An arginine on one strand of a bacterial FHA protein, the target here, stands out in a site otherwise rich in valines and threonines. The binder is an antibody Fv.

Target sequence: MVLSKVVTTIGKPGVAVASITKRHQGHVLAHVEGPDRPLLNGTPMGESPVPLKHGDRITLAGTEMQFEQG

Starting sequence: VH: QVQLVQSGAEVRKPGASVTVSCKTSGYKFLAFGVVWVRQAPGQGLEWMGVIYPYDSETYFAQKFKGRVTLTRDTSTSTVFMELSSLRSDDTAIYYCAREPTVPGFGAEPTPSIFWGQGTLVTVSS VL: DIVMTQSPLSLPVTPGEAASISCRSSQSLLHSNGYSLLDWYLQKPGQSPQLLIYLASYRDTGVPHRFSGSGSGTEFTLKISRVEAEDVGVYYCMQFLDDLTFGQGTKVEIK

The two are predicted to dock like this:
């Protein structure tokens, strides 16, 4: 499923939130809220937003999701 | 709390430029774009453009291309909007806002946008 | 560009009367997540726009229950069940599926 240009938030406000933004060069993941940074393919992301690729796994507060680009 | 605080009112002559600042707080500055909207006296709201602080990527409404410059300072979490070659019909209140968001599939809906207080820019001879 | 068309543009009301504002988009605002990407804002005189309804039908925190939003896709309605004096101002619908565009505004005033 193709994400729209609008920013999509994932997670639960007050607990853990990340954002996915469709940009010119593809999609970007950013940490918005929560004590721990999201894991991208098992590795904590850094302070800055990071690019996503089809099939990337995102873990947010113990919940794993997979980014799919159609 | 998400807050966007804009710089004060400005007066300019036609042909000059103006810069309005928008200092953000209460959220991760790099995570969201900042949009700019204006409202001329007695008129509706008009989108001007957006800057993404992460990499300074920008998009503009066609009407403003070539006259609007958006920049940011990550150390102060502040966005700057410069409008050049001012005309009298650029007299307006200029608003910054944190860009709208939508929840992911199955997630609970959340409020989408937060506005600055507005900055009056007056262009007169 | 997605064009947003509001009606009516001027809506004089008597306090206690119901009011209804319509908003039509030139394209469907339905996102693949099932939400319509349409917000309603109120701009009271001298103030910045305030969010009332987000995602077509969800009231923002602190917004009185007399405000309700409905619709999906291309046609949306904001209803005020009993207008109060503090409800005067200009109401805007805004789409955010692709950039931002606003309706022309509906000025609600006490007659």
């Amino acid at each position: 499923m193709v994400l729209s240009k609008v920013v999509t938030t994932i997670g639960k406000p007050g607990v853990a939130v990340a954002s996915i933004t469709k940009r010119h060069q593809g999609h970007v993941l950013a940490h918005v809220e929560g004590p721990d940074r999201p894991l991208l393919n098992g590795t904590p992301m850094g302070e800055s937003p990071v690019p996503l690729k089809h099939g990337d796994r995102i873990t947010l507060a113990g919940t794993e999701m997979q980014f799919e680009q159609g | 709390q998400v807050q966007l605080v804009q710089s004060g009112a400005e007066v300019r002559k036609p042909g000059a430029s103006v810069t309005v600042s928008c200092k953000t707080s209460g959220y991760k500055f790099l995570a969201f774009g900042v949009v700019w909207v204006r409202q001329a006296p007695g008129q509706g709201l008009e989108w001007m453009g957006v800057i993404y602080p992460y990499d300074s990527e920008t998009y503009f409404a066609q009407k403003f291309k070539g006259r609007v410059t958006l920049t940011r300072d990550t150390s102060t979490s502040t966005v700057f909007m410069e409008l050049s070659s001012l005309r009298s019909d650029d007299t307006a209140i200029y608003y910054c806002a944190r860009e709208p968001t939508v929840p992911g599939f199955g997630a609970e809906p959340t409020p989408s946008i937060f506005w600055g207080q507005g900055t009056l820019v007056t262009v007169s001879s | 560009d997605i064009v947003m068309t509001q009606s009516p543009l001027s809506l004089p009301v008597t306090p206690g009367e119901a009011a209804s504002i319509s908003c039509r988009s030139s394209q469907s605002l339905l996102h693949s997540n099932g939400y319509s990407l349409l917000d309603w804002y109120l701009q009271k005189p001298g103030q910045s726009p305030q969010l009332l309804i987000y995602l077509a039908s969800y009231r923002d925190t602190g917004v009185p229950h007399r405000f309700s939003g409905s619709g999906s896709g291309t046609e949306f309605t904001l209803k005020i069940s009993r207008v109060e004096a503090e409800d005067v101002g200009v109401y805007y619908c805004m789409q955010f599926l692709d950039d931002l565009t606003f309706g022309q505004g509906t000025k609600v005033e006490i007659k």

All structures and outcomes here are computed predictions, evaluated at the interface rather than measured. Numbering runs sequentially along each chain, not by an antibody scheme. Antibody residues are marked heavy or light, and unmarked residues belong to the target.

At the start, that arginine, R23, lies against heavy Y52 and forms salt bridges with heavy D55 and heavy E57 in CDR-H2. CDR-H3 pairs its backbone with V7 and T9, CDR-H1 covers V32, and the light chain meets V6. Each variant is built on and compared with the parent sequence, the best design so far, and its replacements carry forward only where stated.

## Aromatic hydroxyls

What does heavy Y54F + light H31N + light F96Y do, given that heavy Y54 hydrogen-bonds to the P49 backbone, light H31 bonds to S4, and light F96 rests on V6?

Predicted stability is about unchanged, and the parent sequence stays. Heavy F54 lies against S48 and P49 without the hydrogen bond, light N31 leaves S4, and light Y96 only grazes V6. The lost bonds may contribute little.

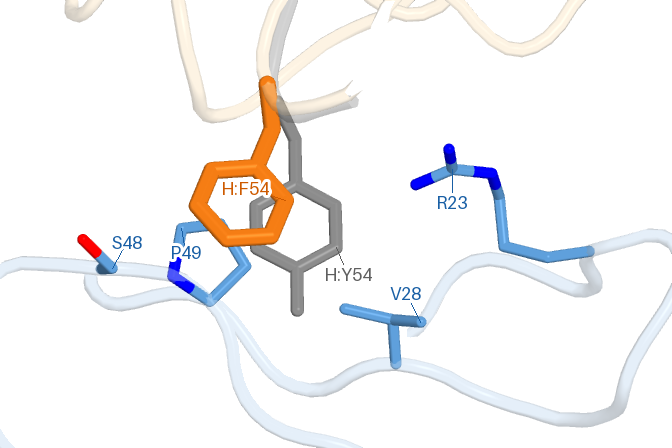
Heavy Y54F near R23, V28, S48 and P49, with the old side chain gray, the new one orange and target residues blue. In every panel, a dashed line is a polar contact in that particular model; the discussion ignores those that don't recur across predictions.

## Smaller side chains

Heavy F32 in CDR-H1 covers V7 and V32, heavy E108 has no steady partner, and light L97 in CDR-L3 brushes S4, K5 and V6. How does heavy F32L + heavy E108T + light L97G fare?

It brings a large predicted gain and becomes the parent sequence. Heavy L32 keeps the valine contacts, heavy A31 settles on V32, and heavy K28 gains a backbone hydrogen bond with V32 and a salt bridge with E47. The smaller leucine may let CDR-H1 sit closer, although the three replacements share the credit.

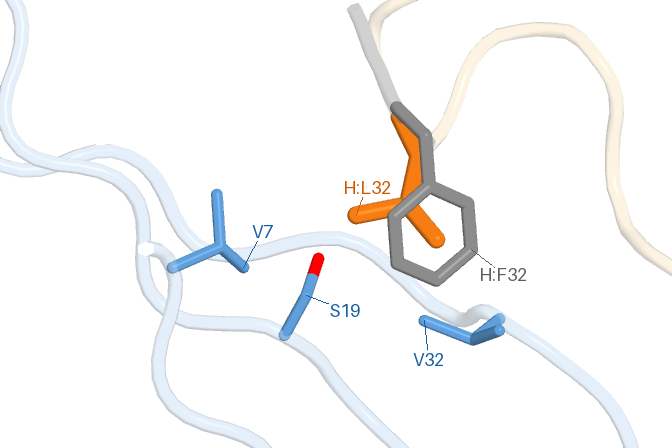
Heavy F32L with target V7, S19 and V32.

## Along the threonine strand

What follows from heavy L30I + heavy G104F + light H31D, where heavy L30 meets P49, heavy G104 pairs backbones with T9, and light H31 skims V2, V6 and T8?

The variant is predicted to destabilize the complex. Heavy I30 keeps P49, and heavy F104 keeps the T9 bond while adding contact with T8 and I10, but heavy Y52 leaves R23. Glycine may allow a loop shape that larger residues strain.

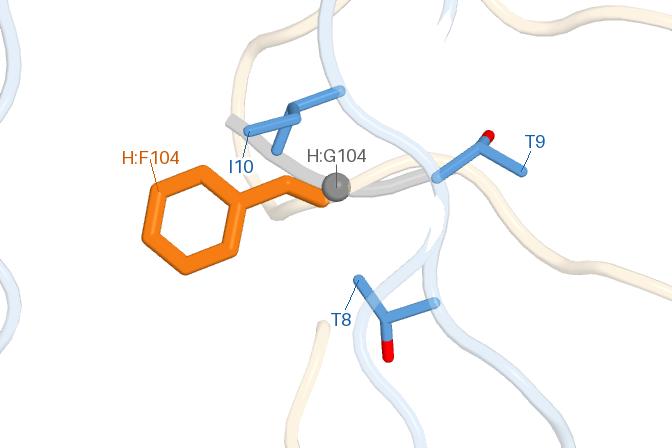
Heavy G104F with target T8, T9 and I10.

## Basic side chains

Heavy Y54 lies against S48 and P49, heavy T101 covers V7 and T9, and light D98 forms a salt bridge with K5. What happens with heavy Y54H + heavy T101K + light D98R?

The predicted loss is large. No reliable binding arrangement emerges, so contacts cannot explain it. Repulsion between light R98 and the positively charged K5 is one possibility.

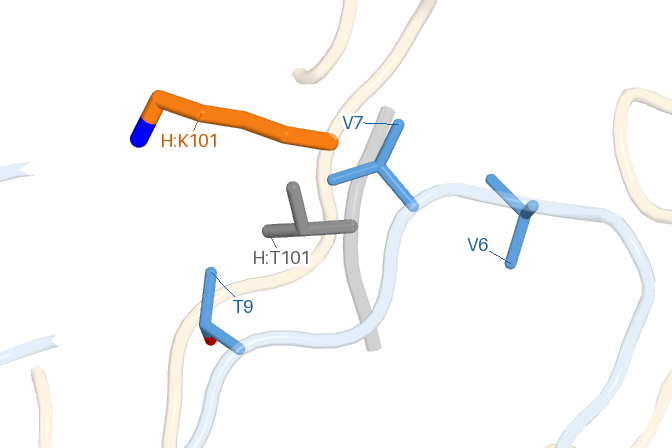
Heavy T101K with target V6, V7 and T9.

## Across the heavy loops

Heavy A31 touches V32 and bonds through its backbone to S19, heavy Y59 grazes H24, and heavy F105 has no lasting contact. How does heavy A31T + heavy Y59R + heavy F105A compare?

It is predicted to destabilize the complex strongly. Heavy T31 meets A30 and V32 without the S19 bond, and R23 loses its salt bridges. Heavy R59, itself off the target, may compete for the neighbouring CDR-H2 acids.

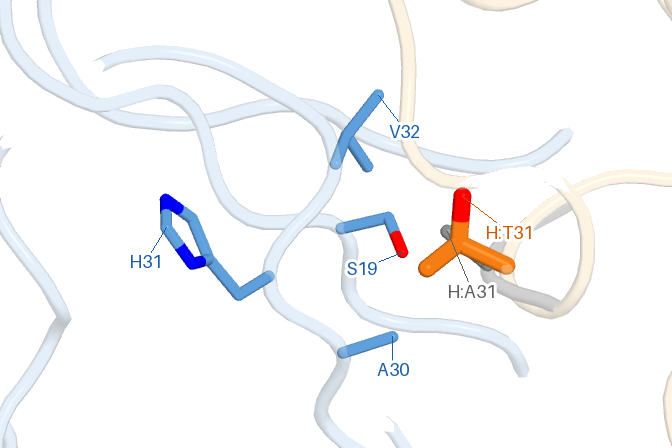
Heavy A31T with target S19, A30, H31 and V32.

## Tryptophan at the valines

What does heavy Y27I + heavy L32W + light D98E do, when heavy Y27 brushes V32, heavy L32 spans V7 and V32, and light D98 pairs with K5?

A large loss is predicted. Heavy W32 retains only V32, heavy K28 loses its V32 backbone bond and E47 salt bridge, and light E98 scarcely meets K5. The bulky indole may displace CDR-H1, and the longer acid may be poorly aligned.

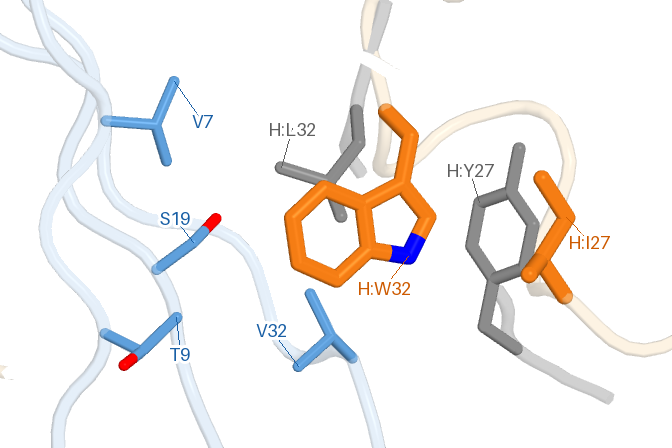
Heavy L32W + heavy Y27I with target V7, T9, S19 and V32.

## Removing two rings

Heavy Y54 in CDR-H2 rests on S48 and P49, while heavy F105 in CDR-H3 has no steady target partner. What comes of heavy Y54S + heavy F105G?

The pair is predicted to stabilize the complex, and both replacements join the parent sequence. Heavy S54 still meets P49, and heavy G105 stays off the target. No new contact explains the gain, though less bulk may help the loops settle.

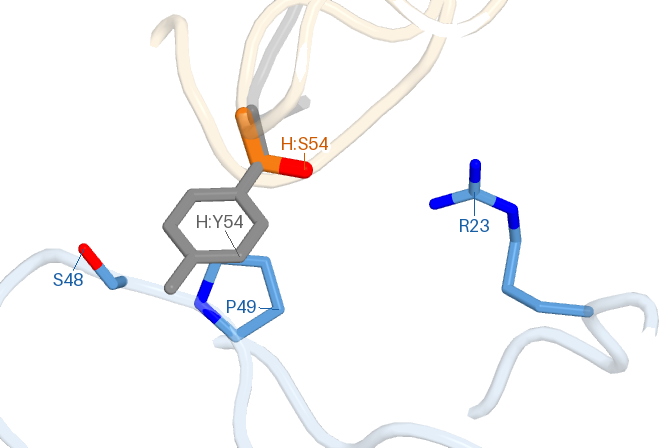
Heavy Y54S with target R23, S48 and P49.

## Lysine to arginine

Heavy K28 engages target H31, V32 and E47, heavy L30 skims E47 through P49, and heavy Y52 lies against R23. How does heavy K28R + heavy L30V + heavy Y52Q fare?

The result is a predicted loss. Heavy R28 keeps the lysine's contacts and adds a hydrogen bond to target H31, heavy V30 meets P49, and heavy Q52 stays on R23. Heavy E57 loses a hydrogen bond to H24, but otherwise the contacts explain little.

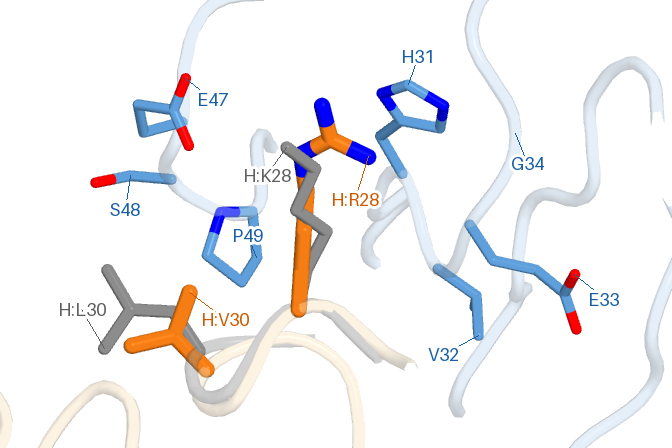
Heavy K28R + heavy L30V with target H31, V32, E47 and P49.

## An acid and a ring

What about heavy L30E + heavy L32F + light D60S, where heavy L30 brushes E47 through P49, heavy L32 covers V7 and V32, and light D60 has no regular contact?

Strong destabilization is predicted. Heavy F32 additionally reaches T9 and S19, yet heavy A31 leaves V32, and heavy K28 loses its backbone bond and salt bridge. The ring probably shifts CDR-H1, and heavy E30 may also repel E47.

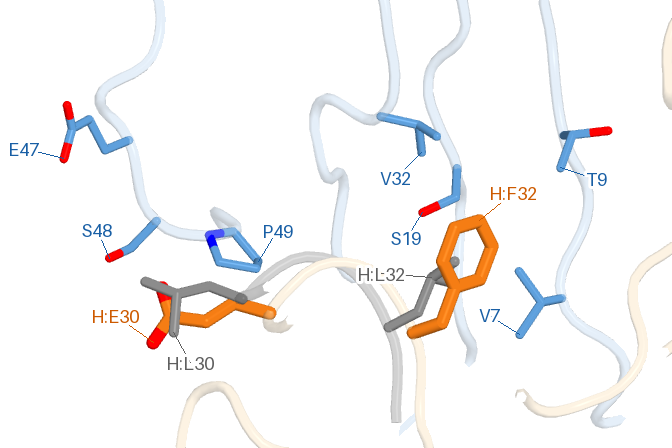
Heavy L32F + heavy L30E with target V7, T9, S19, V32, E47 and P49.

## Branched side chains

Heavy Y52 flanks R23, and heavy G104 bonds to the T9 backbone. What is the effect of heavy Y52L + heavy G104I?

This variant shows a large predicted loss. Heavy I104 adds contact with T8 and I10, but heavy L52 leaves the target, heavy D55 loses its R23 salt bridge, and heavy L32 slips off V32. Leucine may support the arginine less well than a flat ring, while isoleucine may constrain CDR-H3.

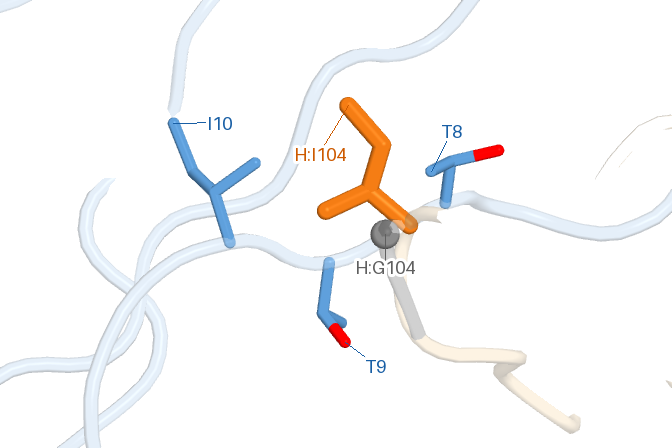
Heavy G104I with target T8, T9 and I10.

## CDR-H1 with CDR-L3

How does heavy L32F + light G97R compare, given that heavy L32 sits on V7 and V32 and light G97 grazes L3, K5 and V6?

It is predicted to destabilize the complex greatly. Light R97 gains S4 and a backbone bond with K5, and heavy F32 keeps the valines. However, heavy K28 again loses its backbone bond and salt bridge. That pattern accompanies every aromatic residue tried at heavy position 32, suggesting that a ring there misplaces the loop.

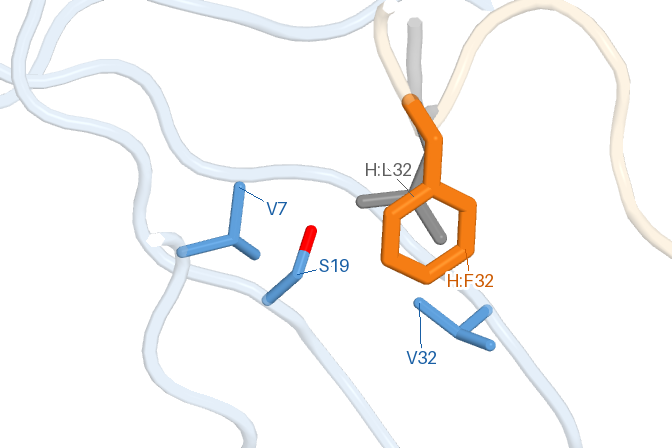
Heavy L32F with target V7, S19 and V32.

## The light chain alone

Light L30 brushes V2 and L3, and light F96 rests against V6. What does light L30M + light F96W do?

A loss is predicted. Light W96 keeps V6, which light H31 now also meets, but light M30 has no steady contact and light D98 stops packing against K5. The larger ring may disturb its CDR-L3 neighbours.

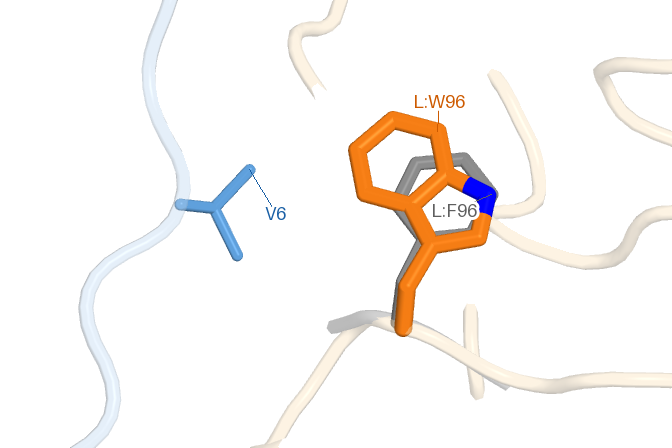
Light F96W with target V6.

## Two phenylalanines

What happens with heavy Y52F + heavy R98F, when heavy Y52 lies against R23 and heavy R98 only skims V32?

The predicted loss is large. Heavy F52 stays on R23 and heavy F98 is off the target, while heavy K28 loses E47 and heavy L32 loses V7. Despite its faint contact, the arginine at the base of CDR-H3 may help position CDR-H1, though the missing tyrosine hydroxyl could also matter.

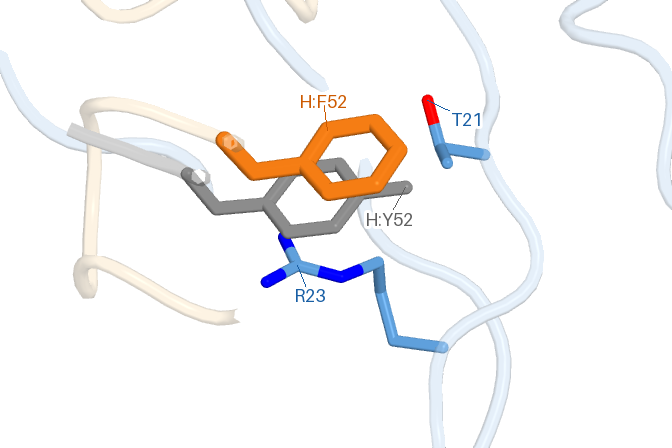
Heavy Y52F with target T21 and R23.

## CDR-H1 with CDR-L1

Heavy K28 touches target H31, pairs backbones with V32 and bridges to E47, while light H31 grazes V2, L3, V6 and T8. How does heavy K28P + light H31R fare?

It is predicted to destabilize the complex. Light R31 hydrogen-bonds to S4 and T8, but heavy P28 merely rests on V32. Proline has neither a backbone NH nor a charge, which probably costs more than the light chain gains.

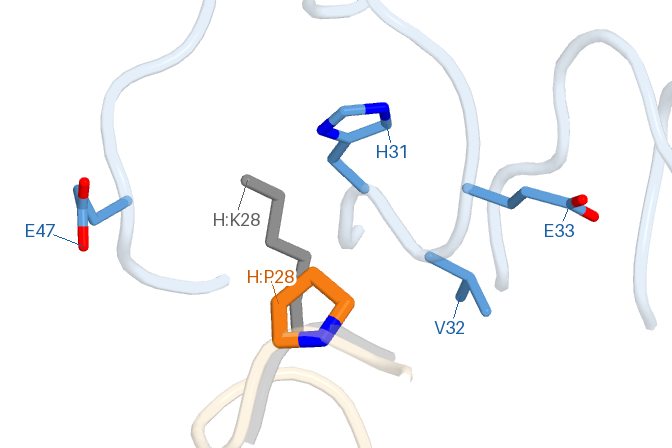
Heavy K28P with target H31, V32, E33 and E47.

## Size and polarity

Heavy Y59 brushes H24, heavy P103 skims T8 and T9, and light L37 sits against V6. What comes of heavy Y59W + heavy P103T + light L37N?

Together they give a large predicted loss. Heavy W59 settles on H24 and heavy T103 remains peripheral, while light N37 hardly reaches V6. A polar amide likely suits that valine poorly, and removing proline may loosen CDR-H3.

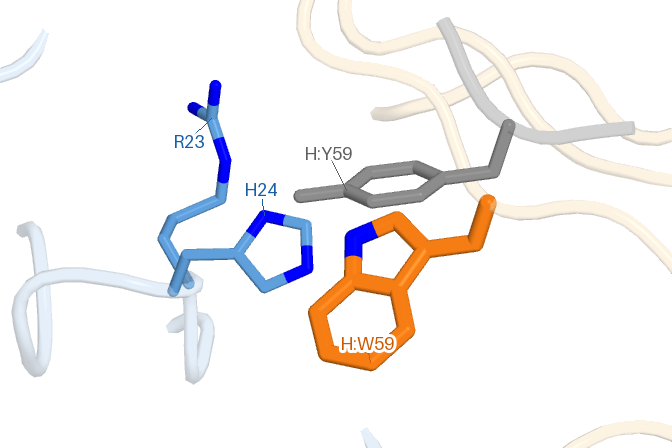
Heavy Y59W with target R23 and H24.

## Aspartate to glutamate

What does heavy D55E + light S28G do, where heavy D55 forms a salt bridge with R23 and light S28 grazes M1 and L3?

The variant is predicted to destabilize the complex strongly. Heavy E55 loses steady target contact and heavy E57 loses its H24 bond, while light G28 keeps the same faint contacts. The salt bridge seems to depend on length as well as charge.

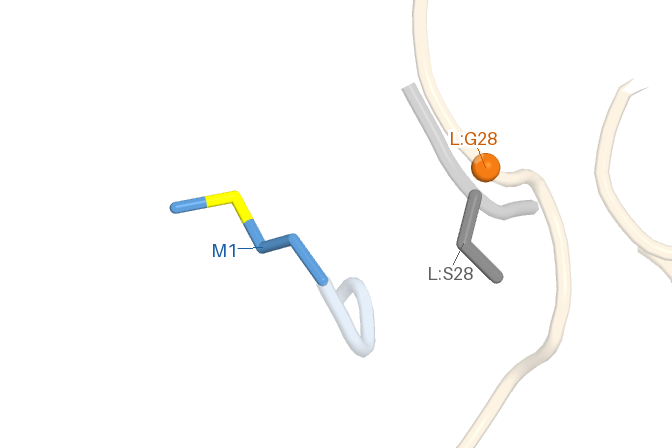
Light S28G with target M1.

## Within CDR-H3

Heavy P100 skims V6 and V7, heavy T101 covers V7 and T9, and heavy G104 bonds with T9. How does heavy P100L + heavy T101L + heavy G104Q compare?

A large predicted loss follows. Heavy L101 keeps its partners and heavy Q104 adds T8 and I10, but heavy L32 leaves V7, light F96 leaves V6, and heavy K28 loses its backbone bond. Replacing proline and glycine may reshape CDR-H3 enough to shift the adjacent loops.

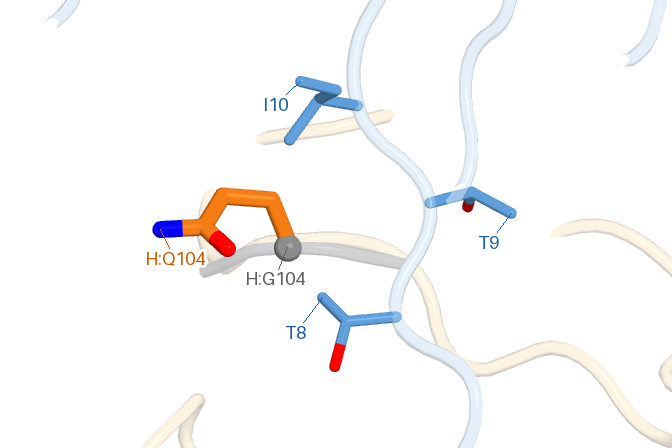
Heavy G104Q with target T8, T9 and I10.

## A charge reversal with aromatics

Heavy E99 lies against V7, heavy G104 pairs with T9, and light L37 meets V6. What is the effect of heavy E99R + heavy G104Y + light L37F?

Strong destabilization is predicted. Heavy R99 bonds to the K5 backbone, heavy Y104 reaches T8 and I10, and light F37 adds L3, yet heavy L32 loses V7. The contacts give no clear explanation, though the added bulk may crowd the interface.

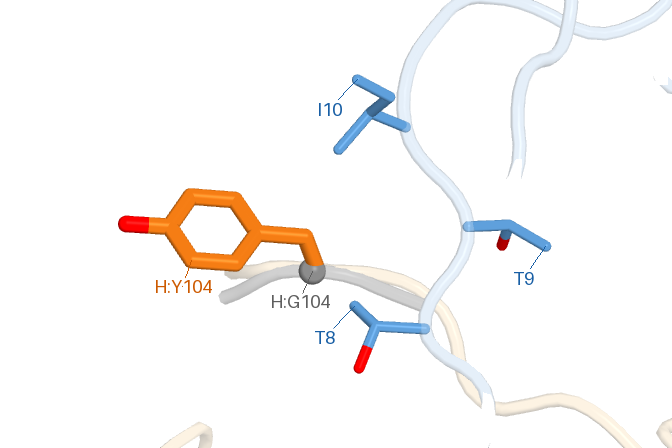
Heavy G104Y with target T8, T9 and I10.

## What this target wants

The best design carries heavy F32L + heavy Y54S + heavy F105G + heavy E108T + light L97G. It shows a large predicted gain over the start, and its interface is modelled with confidence.

Final sequence: VH: QVQLVQSGAEVRKPGASVTVSCKTSGYKFLALGVVWVRQAPGQGLEWMGVIYPSDSETYFAQKFKGRVTLTRDTSTSTVFMELSSLRSDDTAIYYCAREPTVPGGGATPTPSIFWGQGTLVTVSS VL: DIVMTQSPLSLPVTPGEAASISCRSSQSLLHSNGYSLLDWYLQKPGQSPQLLIYLASYRDTGVPHRFSGSGSGTEFTLKISRVEAEDVGVYYCMQFGDDLTFGQGTKVEIK

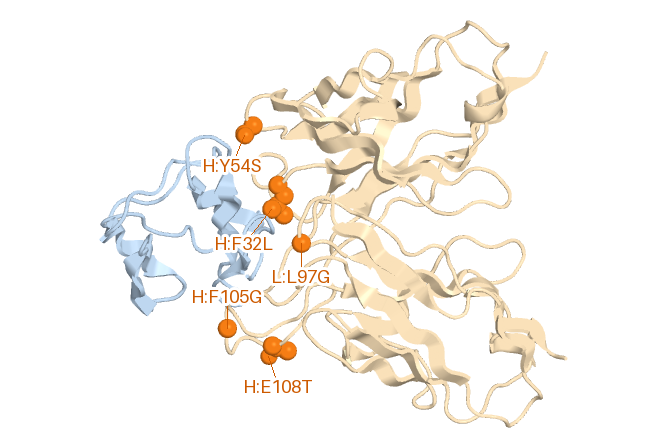
The whole final complex, with the target pale blue, the binder pale orange and side chains that differ from the start as orange spheres.

Because every variant combines replacements, preferences at single positions are inferences. In CDR-H1, the predictions favor leucine at heavy position 32 against V7 and V32, a small heavy A31, and heavy K28 placed to reach the V32 backbone and E47. Around R23, they favor the ring of heavy Y52, the short acid of heavy D55 and the longer acid of heavy E57, with serine sufficient at heavy position 54 beside P49.

In CDR-H3, the favored arrangement pairs the backbones of heavy V102 and heavy G104 with the V7 to T9 stretch, with heavy E99 and heavy T101 against V7. The light chain supplies hydrophobic cover for V6 through light L37 and light F96, and an acid for K5 through light D98.

The predictions disfavor variants with an aromatic at heavy position 32, bulk at heavy position 104, proline at heavy position 28, or altered acids at heavy position 55 or light position 98. Extra contacts repeatedly accompany predicted losses when existing backbone bonds, salt bridges or packing give way.